Tuning a minibinder against a Rhodobacterales phosphatase

The target was a serine/threonine protein phosphatase from Rhodobacterales.

Target sequence: MIRRLRKPSRRPVTEQDTDLPDSAHPPMAPEEPLCIIGDIHGCADLLENLSLKIAAEVDADTRIICVGDYVDRGDASAAVLRMLMEEATQPSSRLTCLAGNHEDMLVGFLDDPQQAGPRWLRYGGLQTLASFGLRGVSETMGGADLDRARDDLRAAMGAELEAWLRGLPLHVQSGNVAIVHAAADPELPILQQDRKVLLWGHAGFSRRPRADGIWVAHGHTVVPEIRQQGGRLAVDTGAYATGRLSAAIVGPEGTVRLVST

Starting binder sequence: MSSSSRRSRSTMLPLFYVAYEVLKRIKEEGYEDESDEELEERVIEEYKKVVREKYGDELSDEEFEEEIERARPKIRRFARLAVEELRRR

Computed backbone of the complex, before any changes:
Amino acid sequence: MIRRLRKPSRRPVTEQDTDLPDSAHPPMAPEEPLCIIGDIHGCADLLENLSLKIAAEVDADTRIICVGDYVDRGDASAAVLRMLMEEATQPSSRLTCLAGNHEDMLVGFLDDPQQAGPRWLRYGGLQTLASFGLRGVSETMGGADLDRARDDLRAAMGAELEAWLRGLPLHVQSGNVAIVHAAADPELPILQQDRKVLLWGHAGFSRRPRADGIWVAHGHTVVPEIRQQGGRLAVDTGAYATGRLSAAIVGPEGTVRLVST
Amino acid sequence: MSSSSRRSRSTMLPLFYVAYEVLKRIKEEGYEDESDEELEERVIEEYKKVVREKYGDELSDEEFEEEIERARPKIRRFARLAVEELRRR
């Protein structure tokens, strides 16, 4: 029966993320234990629950990385931002928070509510405004009312939270594991990625493997379960819609443990 | 000393640090001989100690007790979940 051990399936039936499951990608090998948390979208209770499950599973030297999209859709965006900022700004904190496209839209609204407001409000920004105590904002709001909503949001956030939000990195890397919000162009080094690609995606990301042996852990695109495939580690399990916020714990040996609410 | 922390919003407590420290202290002391209810109470007391040590300088004793009382349902929920995690094997 030796033949069965030598014949892995050659052709996946899907055209998506599985075209190279047996790829020449080396195993993930971060320089330290990583805990990579998917999109949160204002789900403060899920974040608190997941943090406890993570705390039960990891050692003190574990680096925790949130992939972005802390705001919008869910009810508690302000609470999520304040919890993350308070933790991330502690001396010797091991928490890194990346910017997601929803944080980028929020910042865009602060800068130019007339240009950026309509899109952001349709993408769940109304819930973020409500979480900061702003009332009477609608998706069709325009003119001076929209400028006032921006001024009120800025005042409710405070300068410290705004500065922290504007300073969020777009990527981090440990060993051969890069962590981004959405995607990376497979033809470019991680350090040369376009901001738009890192925040919004790239058509080639799921279709072509990287040649440089770098794994890309990311959120943004919802998957039913954390998926490790083709040099990509997808961690967004759609917390707002499913109630399941997930994290991948990646050891320096390439082991992956999954934790979810 | 942080003057900005004294004026900050909050009842919001750091996530990962508090959870990690509470669970670490419970694990170091052992917990196998306690009922779930007894363990919940001990988790609550450790939570208060960790929070007091971390942030108590920024609040008077009265302010701290007000924050703990306001957060009481949340602290109880934390303790129930912590016991569930400690008993998972």

Effects on binding were assessed from models of the complex, so structures and outcomes alike were computed, not measured.

1. The first candidate made four mutations in the starting binder: M to Q at position 12, F to R at 16, Y to F at 55 and K to L at 74. The set was computed to be strongly unfavorable and was dropped. No reliable bound arrangement emerged. Binder F16 had nestled against target I37, S51, I64, E87 and L95, a largely hydrophobic site probably ill suited to charged arginine. Leucine also could not replace the salt bridge from binder K74 to target E48. Binder M12 and Y55 had made little contact, but no single mutation could be blamed.

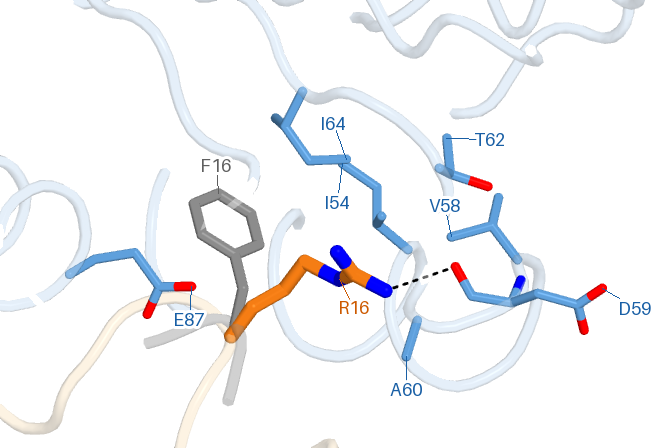
F to R at binder position 16, with the old side chain gray, the new one orange and target residues, including I54, I64 and E87, blue. In every panel, a dashed line is a polar contact in that particular model; only those that persist from model to model count as bonds in the text.

2. Y to F at position 20 was computed to be favorable and gave the best design so far. The tyrosine had rested on target D59 and A60, hydrogen bonding to the A60 backbone. Phenylalanine gave up that bond but kept both neighbors and added target A55 and V58, while binder E85 gained contact with target A56. Broader nonpolar packing seemed to be worth more here than the hydroxyl.

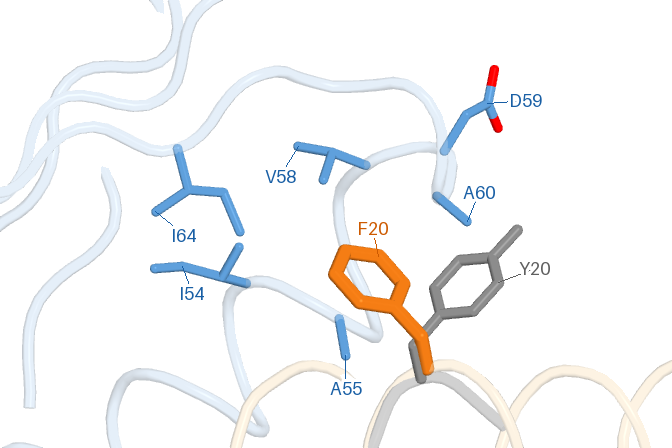
Y to F at binder position 20, beside target A55, V58, D59 and A60.

3. This candidate combined S to Y at position 10, L to Q at 13, K to R at 24 and F to Y at 78. The result was computed to be favorable, and all four joined F20 in the best design so far. Binder Y78 kept the old ring's contact with target L52 and also reached E48, plausibly because tyrosine suits a border between nonpolar and charged surface. Position 10 lost target R82, position 13 stayed on target M83, and position 24 still had no stable partner. Elsewhere, binder F16 regained a backbone hydrogen bond to target E87 and binder R88 a salt bridge to target E57, while binder K54 left target Q90. The credit belonged to the group.

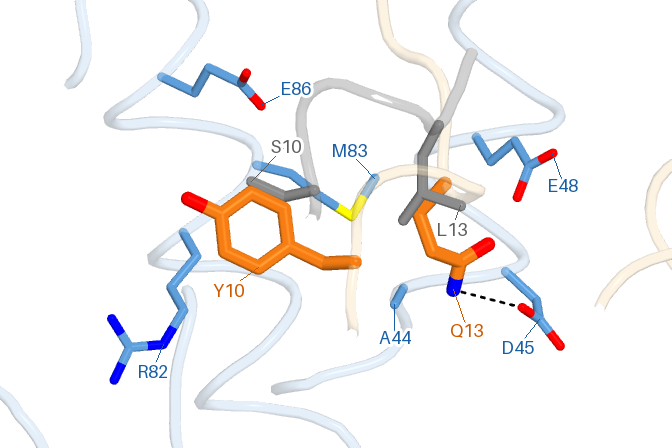
L to Q at binder position 13 and S to Y at 10, with target E48, R82, M83 and E86.

4. P to M at position 14 was computed to be about neutral, so proline stayed. In this binder loop, proline had leaned on target E48, whereas methionine made a backbone hydrogen bond to E48 and touched target L52. Other polar links appeared, including a salt bridge from binder R77 to target D45, but binder F16 lost target I54 and its backbone bond to E87. Gains and losses may have cancelled.

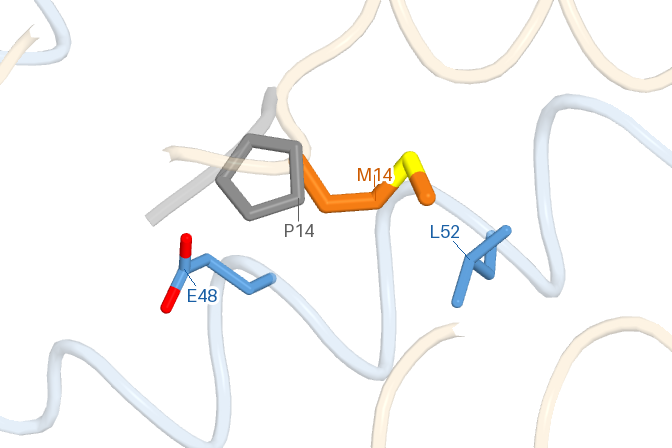
P to M at binder position 14, near target E48 and L52.

5. A strongly unfavorable result was computed for A to K at position 82, which was rejected. The binder could no longer be placed with confidence. The alanine, in the binder's fourth helix, had sat against target L52, where a long, charged side chain probably found neither room nor suitable chemistry.

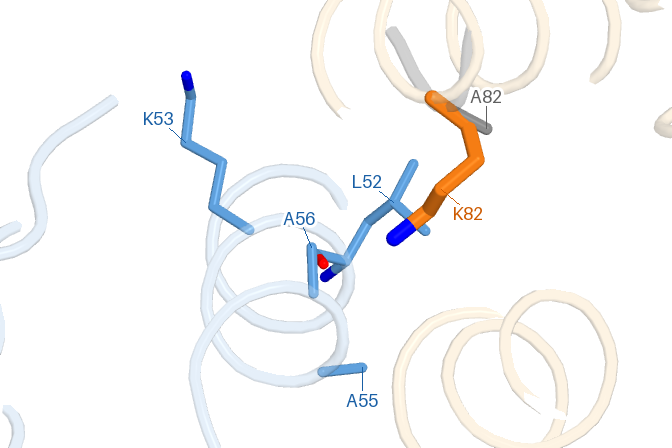
A to K at binder position 82, overlaid on the earlier design's pose, with target L52, K53, A55 and A56.

6. Changing Y to W at position 10 was computed to make little difference, and tyrosine was retained. Neither ring, on the binder's first helix, held a lasting contact with the target, which suggested that this position contributed little.

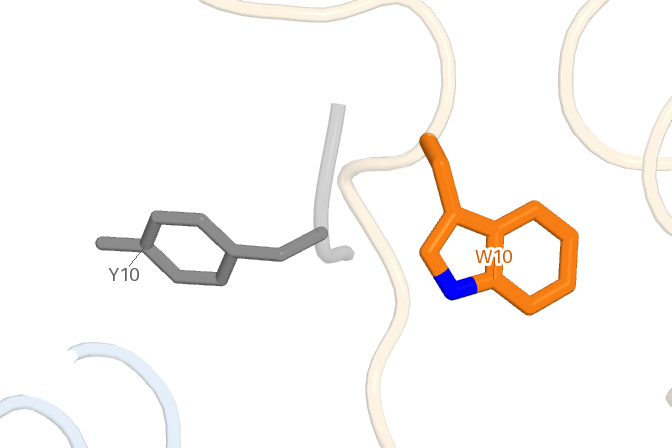
Y to W at binder position 10, with the old binder overlaid on the new pose and no target residue near enough to draw.

7. P to E at position 14 was computed to be highly unfavorable and was discarded. Proline's packing against target E48 disappeared, and the glutamate lay near the like charge of target E87. Two salt bridges also went, binder K74 to target D45 and binder R88 to target E57. Since uncharged methionine had been tolerated, repulsion was a likelier cause than the loss of proline itself.

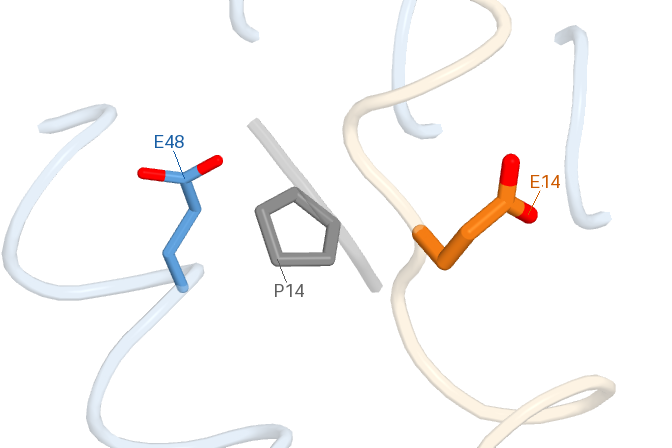
P to E at binder position 14, shown with target E48.

8. Four mutations came together: F to V at position 16, Y to F at 55, K to R at 74 and Y to D at 78. Computed to be strongly unfavorable, they were set aside. With no trustworthy pose, only the old contacts offered clues. Valine may have underfilled the site around target I37, I54 and I64, and phenylalanine lacked the hydroxyl with which binder Y55 could bond to target E86. Aspartate replaced a ring lying on target E48 and L52 with a potentially repulsive charge. These effects could not be separated.

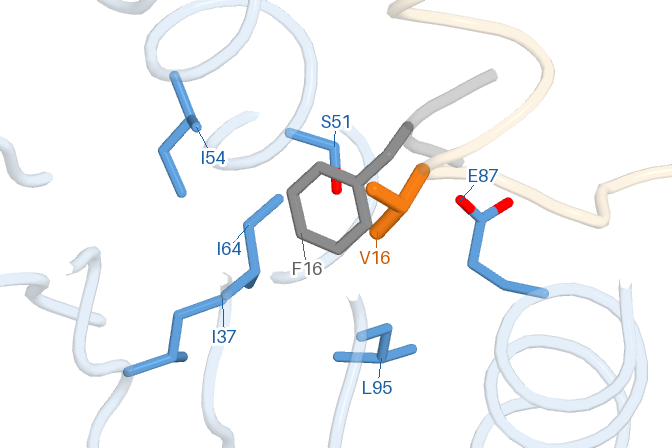
F to V at binder position 16, among target I37, S51, I54, I64, E87 and L95.

9. For E to D at position 85, the computed effect was strongly unfavorable, and glutamate remained. It had lain against target K53 and A56 and formed a salt bridge with K53. Aspartate kept only A56, and binder F16 lost its backbone bond to target E87. The charge was unchanged, but a side chain one carbon shorter apparently could not reach the lysine.

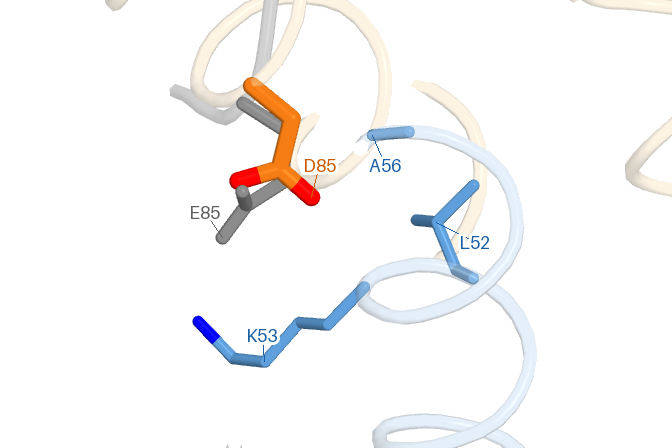
E to D at binder position 85, beside target L52, K53 and A56.

10. The next candidate carried F to Y at position 16, A to Q at 19, K to L at 54 and E to K at 85. It was computed to be highly unfavorable and was not kept. The binder shifted on the target. Its Y16 hydrogen bonded to target S51 but lost I37, and its Q19 touched target A55 where alanine had met L52. Binder K85 lay against target E57, the salt bridge to K53 gone, while position 54 remained peripheral. Added polarity at nonpolar sites and the charge reversal could each have contributed.

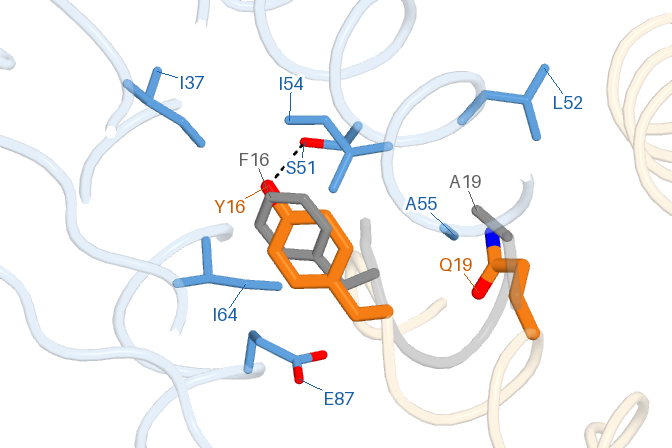
F to Y at binder position 16 and A to Q at 19, with target I37, S51, L52, A55 and E87.

11. Together, Q to L at position 13, Y to F at 78, A to V at 82 and E to V at 85 were computed to be strongly unfavorable, leaving the best design so far unchanged. Binder L13 still met target M83, and binder V82 still met target L52. However, binder F78 lost target E48 and only grazed L52, while binder V85 merely brushed target A56. Loss of the salt bridge to target K53 was a plausible contributor, as with aspartate, though binder R88 also lost its bridge to target E57.

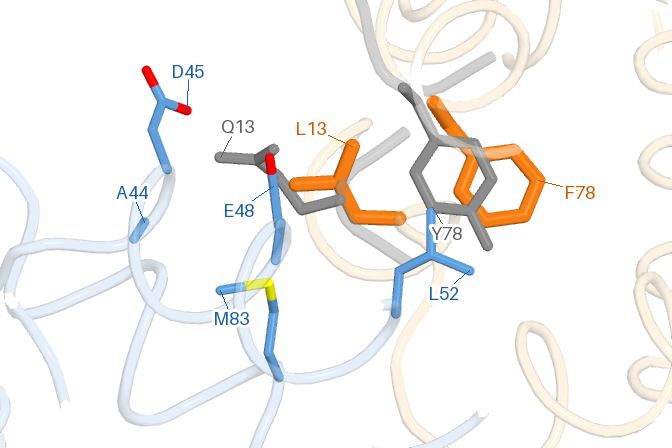
Q to L at binder position 13 and Y to F at 78, with target E48, L52 and M83.

12. Another candidate joined Q to L at position 13, P to D at 14, K to R at 74 and Y to F at 78. It was computed to be unfavorable and was dropped. Binder L13 left target M83, and binder D14 and F78 lacked their predecessors' packing on target E48. The salt bridge from position 74 moved from target D45 to E48, and binder A19 and A82 both lost target L52. An acid at 14, lightly touching target E87, may again have been repelled, although it was not tested alone.

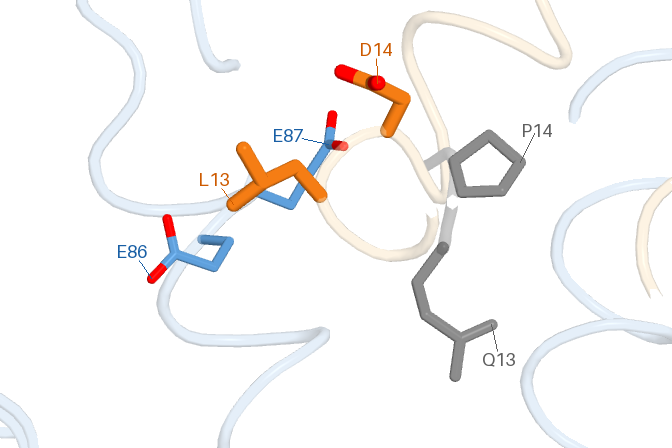
Q to L at binder position 13 and P to D at 14, with the old binder overlaid on the new pose near target E86 and E87.

13. F to T at position 20 was computed to be strongly unfavorable, so phenylalanine stayed. The ring had spanned target A55, V58, D59 and A60, whereas threonine scarcely reached A55. Binder F16 also lost target I54 and its backbone bond to E87, and new contacts from binder T11 to target R82, M83 and E86 did not compensate. Threonine was probably too small to cover a patch that both aromatic residues had reached.

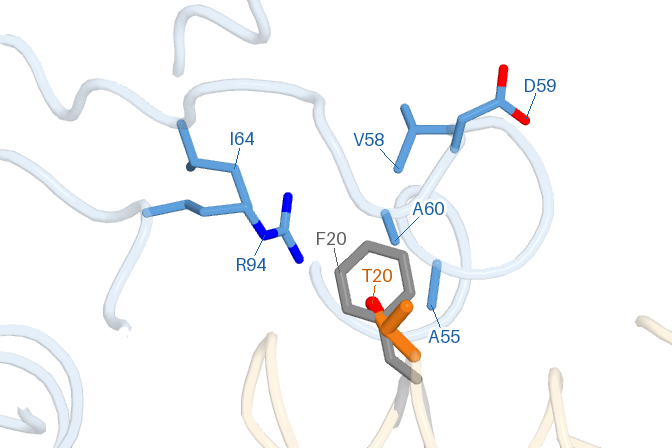
F to T at binder position 20, with target A55, V58, D59 and A60.

14. The combination of R to N at position 7, Y to N at 55, Y to M at 78 and L to F at 81 was computed to be unfavorable and was not adopted. Binder N55 lost the tyrosine's hydrogen bond and packing with target E86, and binder M78 held target L52 but not E48. Binder F81 met target N49, L52 and K53 just as leucine had, and position 7 had no stable contact either way. Losing the tyrosines may have mattered, but neither was isolated.

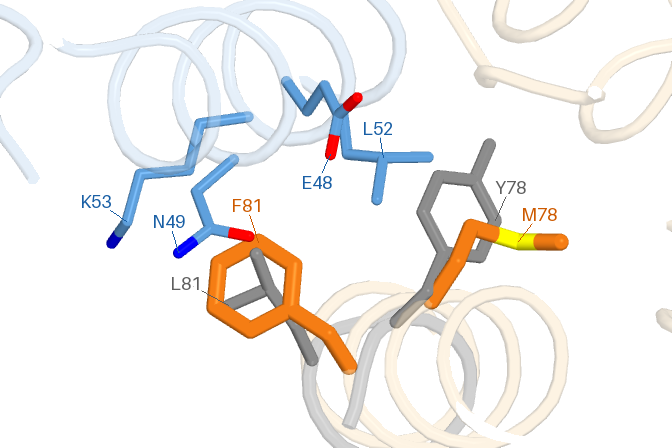
L to F at binder position 81 and Y to M at 78, with target E48, N49, L52 and K53.

The overall best was candidate 3, which carried S to Y at position 10, L to Q at 13, Y to F at 20, K to R at 24 and F to Y at 78. It was computed to be far more favorable than the start, with a confidently predicted interface.

Final binder sequence: MSSSSRRSRYTMQPLFYVAFEVLRRIKEEGYEDESDEELEERVIEEYKKVVREKYGDELSDEEFEEEIERARPKIRRYARLAVEELRRR

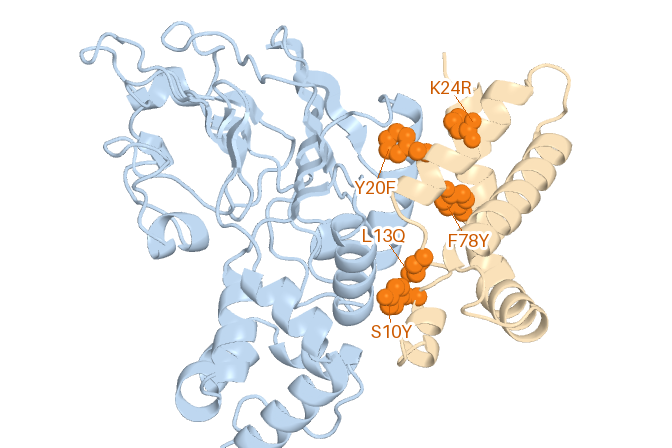
The whole final complex, with the target pale blue, the binder pale orange and side chains that differ from the start as orange spheres.

The predictions favored a nonpolar binder face along the target helix containing L52. Binder F16 occupied the site at target I37, I54 and I64, although it was only ever replaced alongside other mutations. At binder position 20, phenylalanine was preferred to tyrosine and greatly preferred to threonine. Small binder A19 and A82, with L23, Y78 and L81, surrounded target L52, while binder L15 covered target L47 and M83. Around this core, the models favored a glutamate at binder position 85, long enough to pair with target K53, and the best design had backbone bonds from binder F16 and Y17 to target E87. They argued against an acid at binder position 14, lysine at 82, removing the ring at 20 and shortening the acid at 85.